# Nanobody mutations against GTP cyclohydrolase 1

Target, GTP cyclohydrolase 1 from Pseudomonadota: MATSTRSRRPTRAQAEDAVRVLLRWIGDDATRPGLRKTPARVVGSLDDWFSGYGVDPYEILGGSFQQVGHYRRLVTLRDIDFESHCEHHMAPMIGRIHLAYLPDRRLAGISKLVRVVEAYTRRLQVQERLTAEIARCINDVLEPRGVAVMVEAQHQCMTTRGVHRANVRMVTTEMLGVFQDDDRFRGEFLAAAGR

Starting nanobody, numbered sequentially rather than by an antibody scheme: QVQLQESGGGLVEAGGSLRLSCLGSGLTYRLSGVGWFRQAPGKEREFVASIELILGITNYADSVKGRFTISRDNAKNTVYLQMSSLKPEDTAVYYCAGDLNGRWSVWGQGTQVTVSS

The predicted pose of the binder on its target:
Amino acid sequence: MATSTRSRRPTRAQAEDAVRVLLRWIGDDATRPGLRKTPARVVGSLDDWFSGYGVDPYEILGGSFQQVGHYRRLVTLRDIDFESHCEHHMAPMIGRIHLAYLPDRRLAGISKLVRVVEAYTRRLQVQERLTAEIARCINDVLEPRGVAVMVEAQHQCMTTRGVHRANVRMVTTEMLGVFQDDDRFRGEFLAAAGR
Amino acid sequence: QVQLQESGGGLVEAGGSLRLSCLGSGLTYRLSGVGWFRQAPGKEREFVASIELILGITNYADSVKGRFTISRDNAKNTVYLQMSSLKPEDTAVYYCAGDLNGRWSVWGQGTQVTVSS
Repeated sequence: MATSTRSRRPTRAQAEDAVRVLLRWIGDDATRPGLRKTPARVVGSLDDWFSGYGVDPYEILGGSFQQVGHYRRLVTLRDIDFESHCEHHMAPMIGRIHLAYLPDRRLAGISKLVRVVEAYTRRLQVQERLTAEIARCINDVLEPRGVAVMVEAQHQCMTTRGVHRANVRMVTTEMLGVFQDDDRFRGEFLAAAGR
Repeated sequence: QVQLQESGGGLVEAGGSLRLSCLGSGLTYRLSGVGWFRQAPGKEREFVASIELILGITNYADSVKGRFTISRDNAKNTVYLQMSSLKPEDTAVYYCAGDLNGRWSVWGQGTQVTVSS
């Protein structure tokens, strides 16, 4: 590669300057006392909100899992609170994720599953893609008999396009294996997710 | 673990068409997207087009919009770049790239496209 994309990453100072430009664009004065620290705070928040870039969720799960000989019961994690941002306007997407899998040979620690969710949610996202990516990662690495993922979230861009509607939420699901093929497993997952 | 292989380059007259192919092998299910980039001699590599593999969202550089079309065939693990109304300025080595974890981190070796006047 003759040209590295790494050499083109902005510095922190450049990122803060871009925030100052946006403050002037919206019609405010970036030098007033209330906004003096805003560029640094915004850039710091972006670091936190988008910490999933460059993280490999496949390594998170693949680095350690336990083989189980006889555990054949549904593993369900529900009410995983998440915050993400819609790639259309970088607007907040806030909600809950529920997931389940039926193990075959591999069982992941609960903290590893949450870290996979966080790796995908801490990126610019589309809710349907987020749902599919989590399910696909769990399916590929743990090779379970099935995976189910449900994401329910409020989208700020829908809220700000008209009258404020804080109660509207979008629900997306991804069902693989036994959850796709057998209504009993699908029903068990939906009941566990409070449906 | 993911490998990408371009094909379909060659020599074509201005105004002509070519279709480039990007064949994926290995753990291709890990890719979130595929993009085409190009590099002319003495120039920096530039973005041409991309397709997001879950929702099918496409993006194009302004210089090729309306002339190039990116598409995919999931059954064949292949992404295509249909190039039409080719200009001498389109002459370059074309690279296929894969988006892993939000970054263009998998690259093919490139295929030469030459557009004669």

Every structure and binding effect described here was predicted by computation, not measured.

## The three CDR loops

Step 1 made the mutation I57->T in the binder's CDR2, and the prediction came out about level with the starting design. Threonine kept the branched shape of isoleucine while being smaller and more polar. Neither version settled into a reliable position on the target, so there were no contacts to compare. The starting design remained the parent sequence.

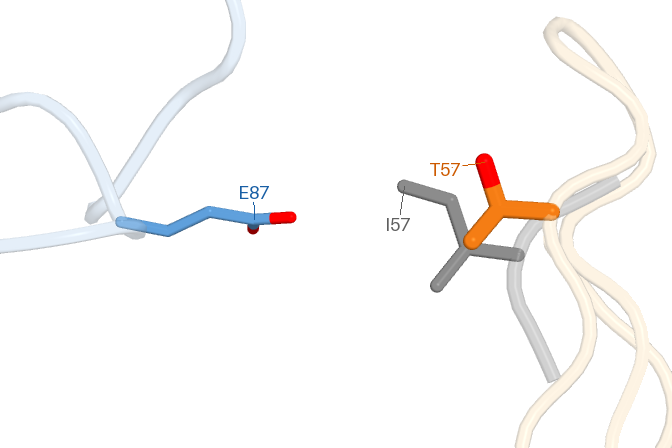
Close-up of I57->T near target E87, with the old side chain in gray, the new one in orange and target residues in blue. Here and below, any dashes link polar atoms that lie close in one sampled model; a bond that most other predictions lack is treated as absent in the text.

Step 2 combined Y29->S in CDR1 with I54->P in CDR2, and came out behind in the prediction. The binding mode was uncertain both before and after. Losing an aromatic ring could have removed packing surface, and proline could have constrained the CDR2 backbone, but the two effects could not be separated. Both mutations were dropped.

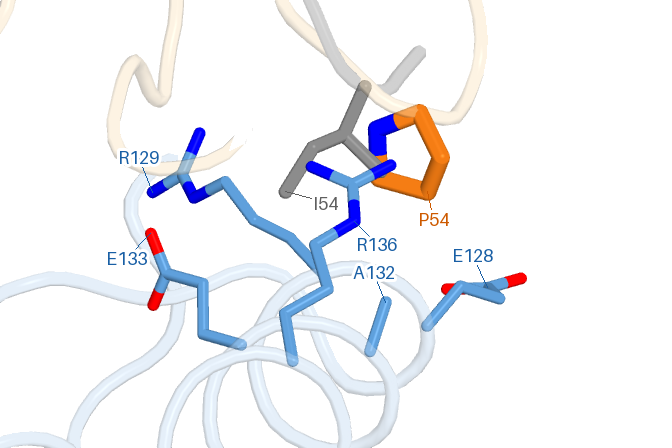
Close-up of I54->P with target E128, R129, A132, E133 and R136.

In step 3, L100->I in CDR3 came out ahead in the prediction. The nanobody now took up a credible position on the target, although I100 itself made no lasting contact with it. Isoleucine branches closer to the backbone than leucine, so it may have helped by favoring a different loop shape. I100 entered the parent sequence.

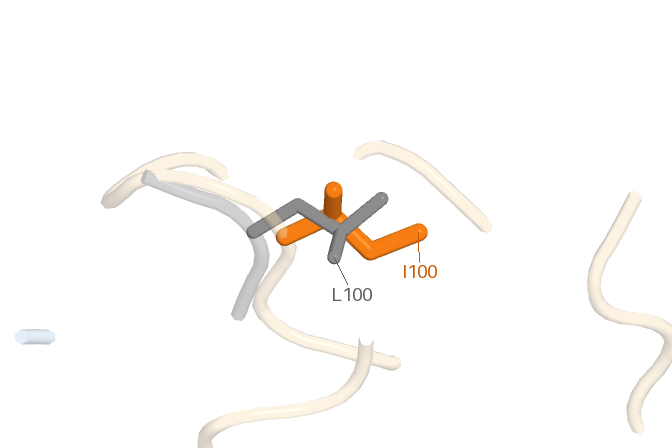
Close-up of L100->I, with no target residue near enough to be drawn.

Step 4 introduced L53->F in CDR2, which put the design ahead in the prediction. Neither leucine nor phenylalanine held a contact with the target, but the nanobody shifted its position. The larger ring might have altered packing within the binder and so changed how CDR2 was presented, though the contacts offered no direct explanation. F53 was carried forward.

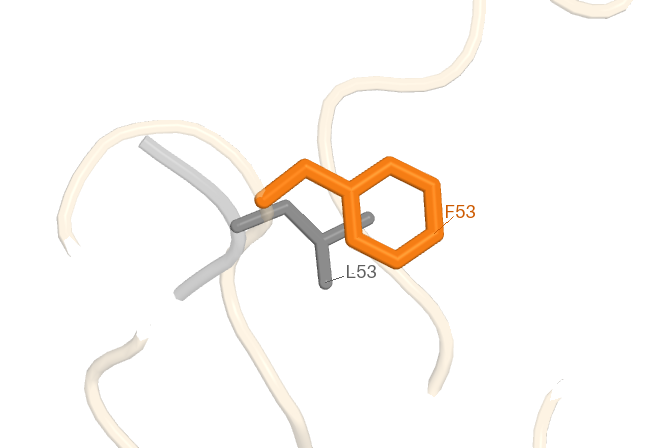
Close-up of L53->F, with no target residue within drawing range.

## CDR1 and CDR3 around target D56 and Y58

Step 5 paired two CDR1 mutations, Y29->W and L31->Y, and fell far behind in the prediction. In the parent sequence, binder Y29 packed against target Y58 and D140, and both Y29 and L31 made backbone hydrogen bonds to target R136. W29 only grazed Y58 and D140, Y31 had no persistent contact, and those hydrogen bonds were gone.

The nanobody also moved. Binder I54 gained packing on target A132, but binder N101 lost its hydrogen bond to the backbone of target V55 and its packing on D56. The two bulkier side chains may together have prevented CDR1 from lying close to the target. Neither was kept.

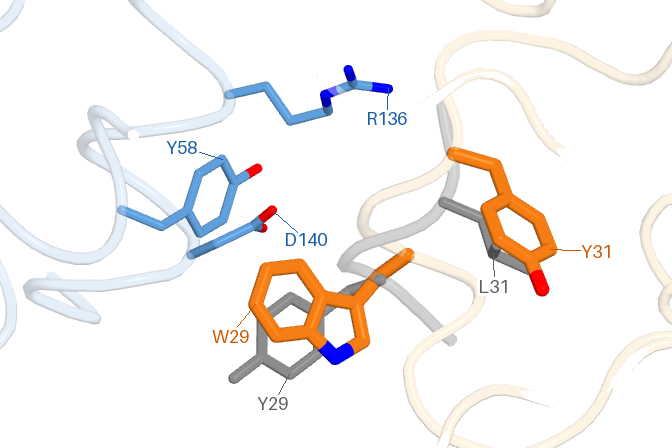
Close-up of Y29->W and L31->Y with target Y58, R136 and D140.

With R30->S in CDR1 and R103->P in CDR3, step 6 came out far behind in the prediction. Binder R30 had formed a salt bridge with target D56 and packed on Y58, whereas binder R103 had only brushed target Y53. After the mutations, the model could no longer place the nanobody reliably. Serine lacked both the charge and the reach of arginine, but proline could also have distorted CDR3, so this step alone did not identify the cause. The parent sequence stayed as it was.

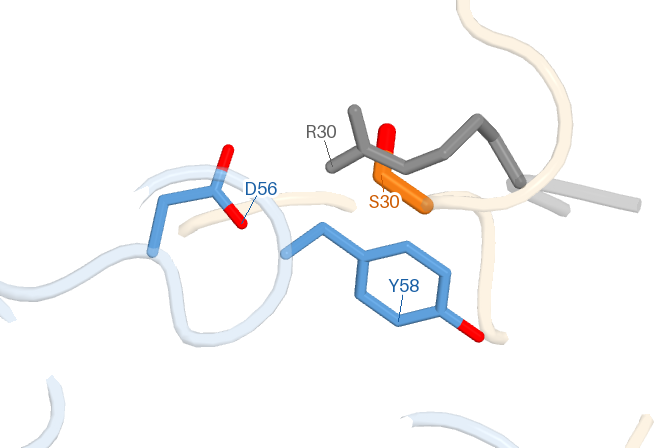
Close-up of R30->S with target D56 and Y58.

Step 7 joined R30->S to G102->Y in CDR3, and it too finished far behind in the prediction. Binder G102 had made no regular contact with the target, and the double mutant had no well-defined binding mode. Removal of the arginine that engaged target D56 and Y58 was common to this step and the previous one. That made it a likely cause, although a large ring in place of a flexible glycine might have carried its own cost. The pair was discarded.

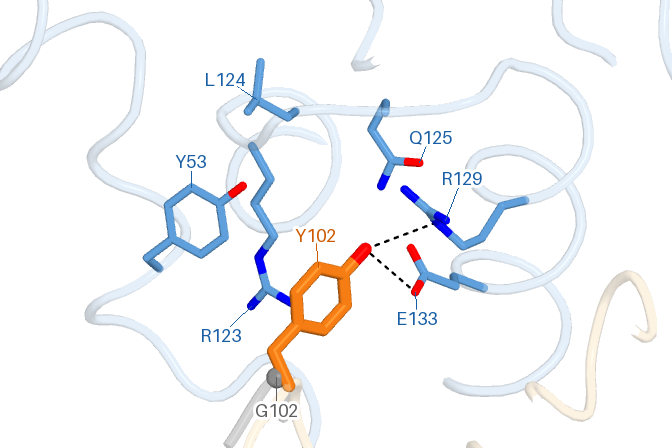
Close-up of G102->Y with target Y53, R123, L124, Q125, R129 and E133.

## CDR2 and the target helix bearing R129

Step 8 shortened an acidic side chain in CDR2 with E52->D, and came out ahead in the prediction. Binder E52 had made only glancing contact with target R129, while D52 formed a salt bridge with it. The charge was unchanged, so the gain probably came from geometry: the shorter, less flexible aspartate seemed to hold its carboxylate where the arginine could pair with it. D52 joined the parent sequence.

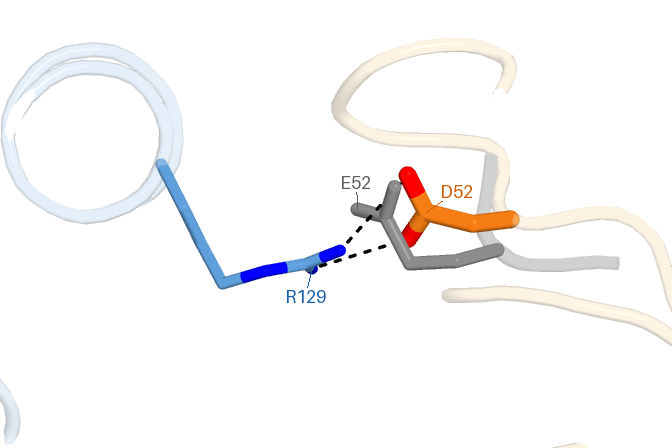
Close-up of E52->D with target R129.

Step 9 applied I57->T in CDR2 to the updated parent sequence, and the prediction was essentially unchanged. With the nanobody now placed, neither isoleucine nor threonine was seen to stay in contact with the target. That fitted a position with little influence on the interface. I57 was retained.

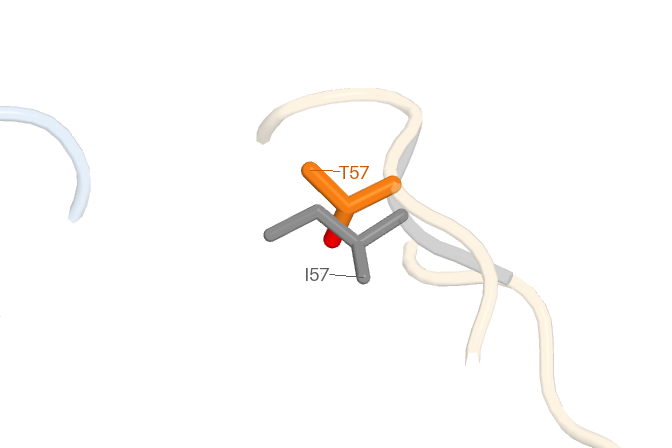
Close-up of I57->T, with no target residue close enough to show.

In step 10, I54->M in CDR2 and R103->Y in CDR3 together came out far behind in the prediction. Binder I54 had packed on target R129, E133 and R136 along one face of a helix. M54 kept the contacts with E133 and R136 but exchanged R129 for A132. Binder R103 had been close to the like charge of target R6, and Y103 instead hydrogen-bonded to R6 and packed against it.

These changes looked harmless or even helpful, and they did not explain so large a loss. Flexible methionine may have fitted the helix less well than compact isoleucine, but neither mutation was tested alone. Both were left out.

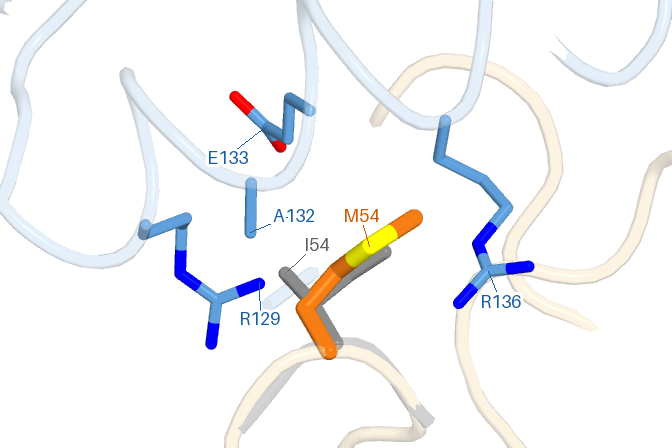
Close-up of I54->M with target R129, A132, E133 and R136.

Step 11 added two arginines, S32->R in CDR1 and L55->R in CDR2, which left the design far behind in the prediction. Binder S32 had lightly touched target R136, and binder L55 had packed on target E128 and R129. The mutant lost its defined position on the target. Each mutation put a long, positively charged side chain beside a target arginine, so repulsion and crowding were both plausible causes. The parent sequence kept S32 and L55.

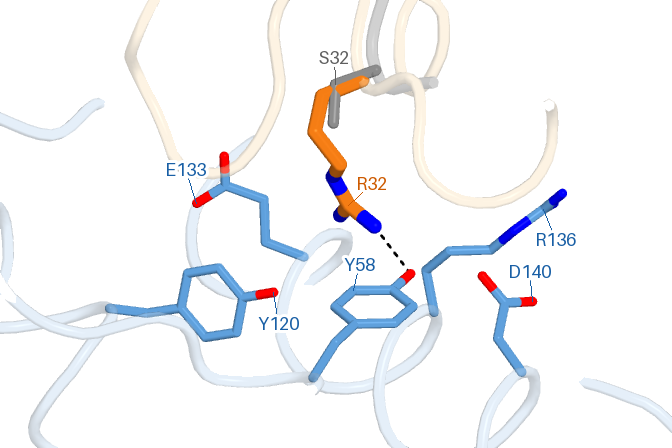
Close-up of S32->R with target Y58, Y120, E133, R136 and D140.

## CDR3 and the neighboring target loops

Step 12 changed CDR3 with D99->E and G102->R, and the pair came out ahead in the prediction. Neither original residue had held a contact with the target. E99 just reached target R129. R102 formed a salt bridge with target E133, hydrogen-bonded to the backbone of L124 and packed on R123. Elsewhere, binder N101 lost its packing on target D56.

R102 also lay near the positive charges of target R123 and R129, but having an acidic partner and a backbone acceptor may have compensated. The contacts pointed to R102 as the larger contributor, although no single mutant confirmed this. Both mutations were adopted into the parent sequence.

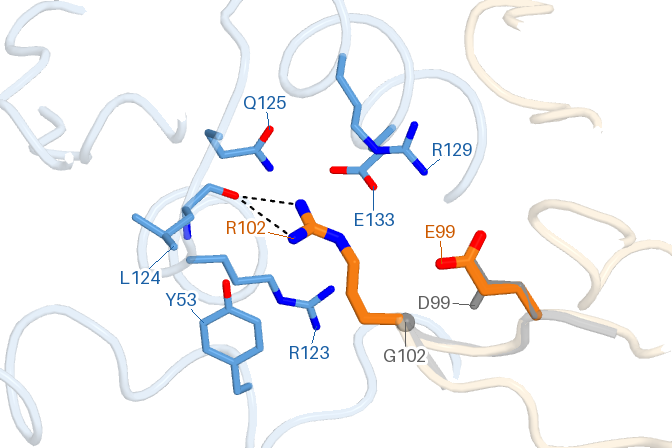
Close-up of G102->R and D99->E with target Y53, R123, L124, Q125, R129 and E133.

In step 13, N101->Y in CDR3 came out far behind in the prediction. Binder N101 had hydrogen-bonded to the backbone of target V55 and to R123, linking two target loops. Y101 gave up those bonds for a hydrogen bond and packing with target D56. The neighboring binder R102 also stopped packing on target R123 and moved away from its charge. The small amide appeared to fit an arrangement of partners that the long aromatic side chain could not match. N101 stayed.

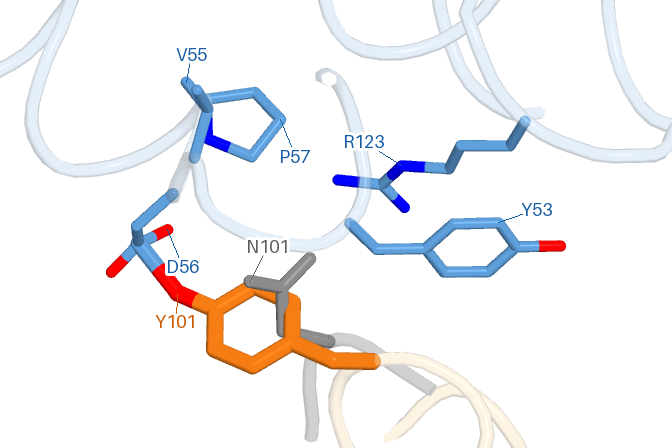
Close-up of N101->Y with target Y53, V55, D56, P57 and R123.

Step 14, R103->T in CDR3, landed about even in the prediction. In this parent sequence, binder R103 had no consistent target contact, while T103 made a hydrogen bond to target R6. That bond brought no clear benefit, perhaps because the target's N-terminal segment was too mobile to provide a firm anchor. The mutation was not carried forward.

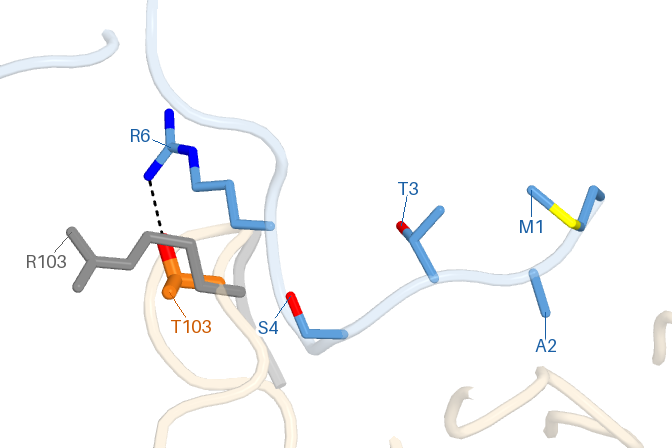
Close-up of R103->T with target M1, A2, T3, S4 and R6.

## CDR1 between target D56 and R136

Step 15 made R30->S on its own, and came out far behind in the prediction. The salt bridge with target D56 and the packing on target Y58 both disappeared, and S30 supplied nothing in their place. This isolated the mutation shared by steps 6 and 7 and showed that it was enough to cause a large predicted loss. Arginine probably suited the site because it could reach the acid while lying against the aromatic ring. R30 was kept.

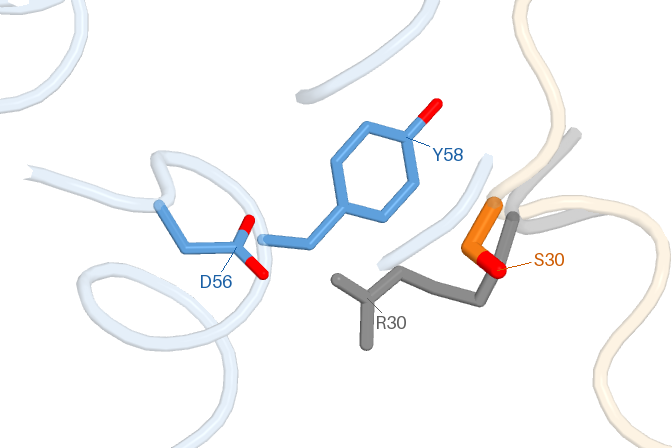
Close-up of R30->S with target D56 and Y58.

In step 16, S32->L in CDR1 put the design behind in the prediction. Serine had grazed target R136, and leucine grazed both R129 and R136 without packing firmly on either. Binder N101 regained its packing on target D56, yet the design did not benefit overall. A larger, nonpolar side chain may have been awkward among these charged groups, and a preference for a small residue would also fit the arginine tried in step 11. S32 remained.

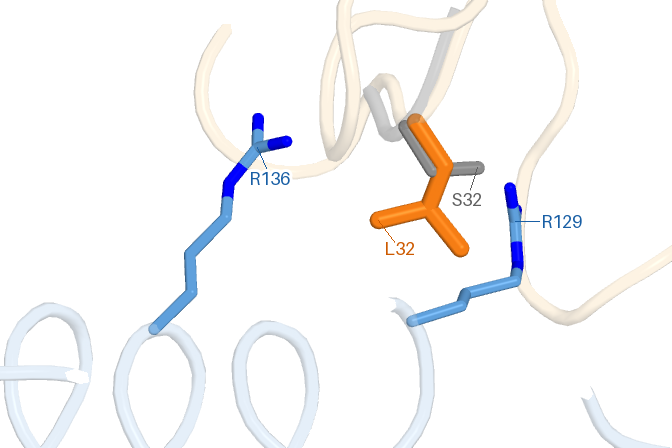
Close-up of S32->L with target R129 and R136.

Step 17 made L31->R in CDR1, which came out behind in the prediction. The backbone hydrogen bond to target R136 survived, but binder I54 lost its packing on target A132. Since binder residue 31 met the target through its backbone, leucine may have served mainly to support the shape of the loops. That reading also fitted the tyrosine tried in step 5, though it remained an inference. The parent sequence kept L31.

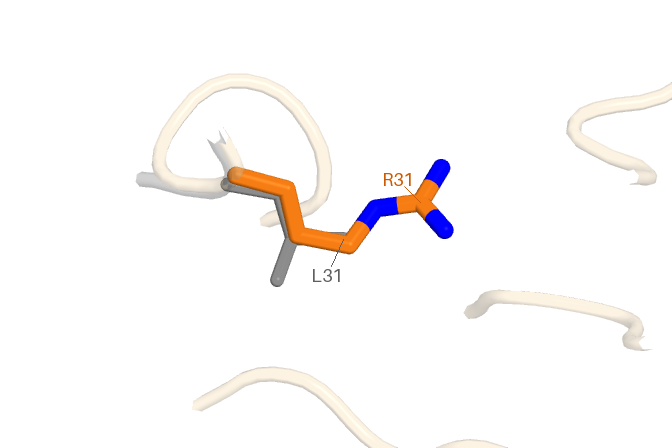
Close-up of L31->R, with no target residue near enough to appear.

With Y29->F in CDR1, step 18 came out neither ahead nor behind in the prediction. F29 preserved the packing on target Y58 and D140 and the backbone hydrogen bond to R136. The tyrosine hydroxyl therefore seemed dispensable, with the ring providing the useful surface. Y29 was left in place.

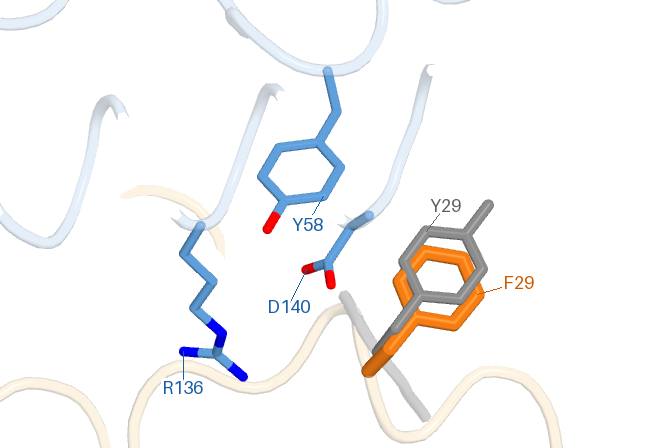
Close-up of Y29->F with target Y58, R136 and D140.

## The resulting complex

The best design was the parent sequence established in step 12, carrying E52->D, L53->F, D99->E, L100->I and G102->R. It came out far ahead of the starting nanobody in the prediction and had a confidently modelled interface.

Its sequence was: QVQLQESGGGLVEAGGSLRLSCLGSGLTYRLSGVGWFRQAPGKEREFVASIDFILGITNYADSVKGRFTISRDNAKNTVYLQMSSLKPEDTAVYYCAGEINRRWSVWGQGTQVTVSS

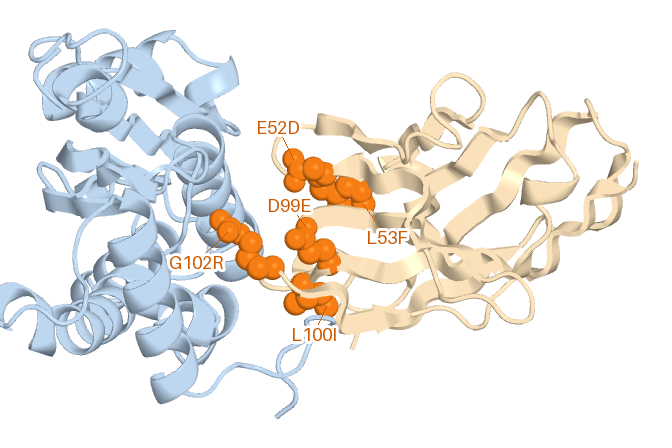
The whole final complex, with the target in pale blue, the binder in pale orange and the side chains that differ from the start as orange spheres.

## What this target wants from a binder

In CDR1, the predictions favored a long, positive side chain at binder position 30, where arginine paired with target D56 and packed on Y58. Position 29 accepted tyrosine or phenylalanine against target Y58 and D140. Leucine at 31 and a small residue at 32 were preferred, with backbone hydrogen bonds from positions 29 and 31 engaging target R136.

In CDR2, they favored a short acid at 52 for target R129, and retained hydrophobic I54 and L55 against the target helix running from E128 to R136. In CDR3, they favored asparagine at 101 to bridge target V55 and R123. Arginine at 102, gained together with E99, reached target E133 and the L124 backbone. Binder F53 and I100 helped without lasting target contacts, and binder W104 packed on target T5 but was never varied. Threonine at binder position 57 or 103 made little difference.

The predictions argued against replacing binder R30 with serine, putting a bulky ring at 101, enlarging 32, or enlarging 29 and 31 together. They also disfavored arginine at 31, the arginine pair at 32 and 55, and the double mutants that replaced I54. On this arginine-rich target surface, added positive charge was favored only where it found an acidic partner, and a new contact did not by itself mean better predicted binding.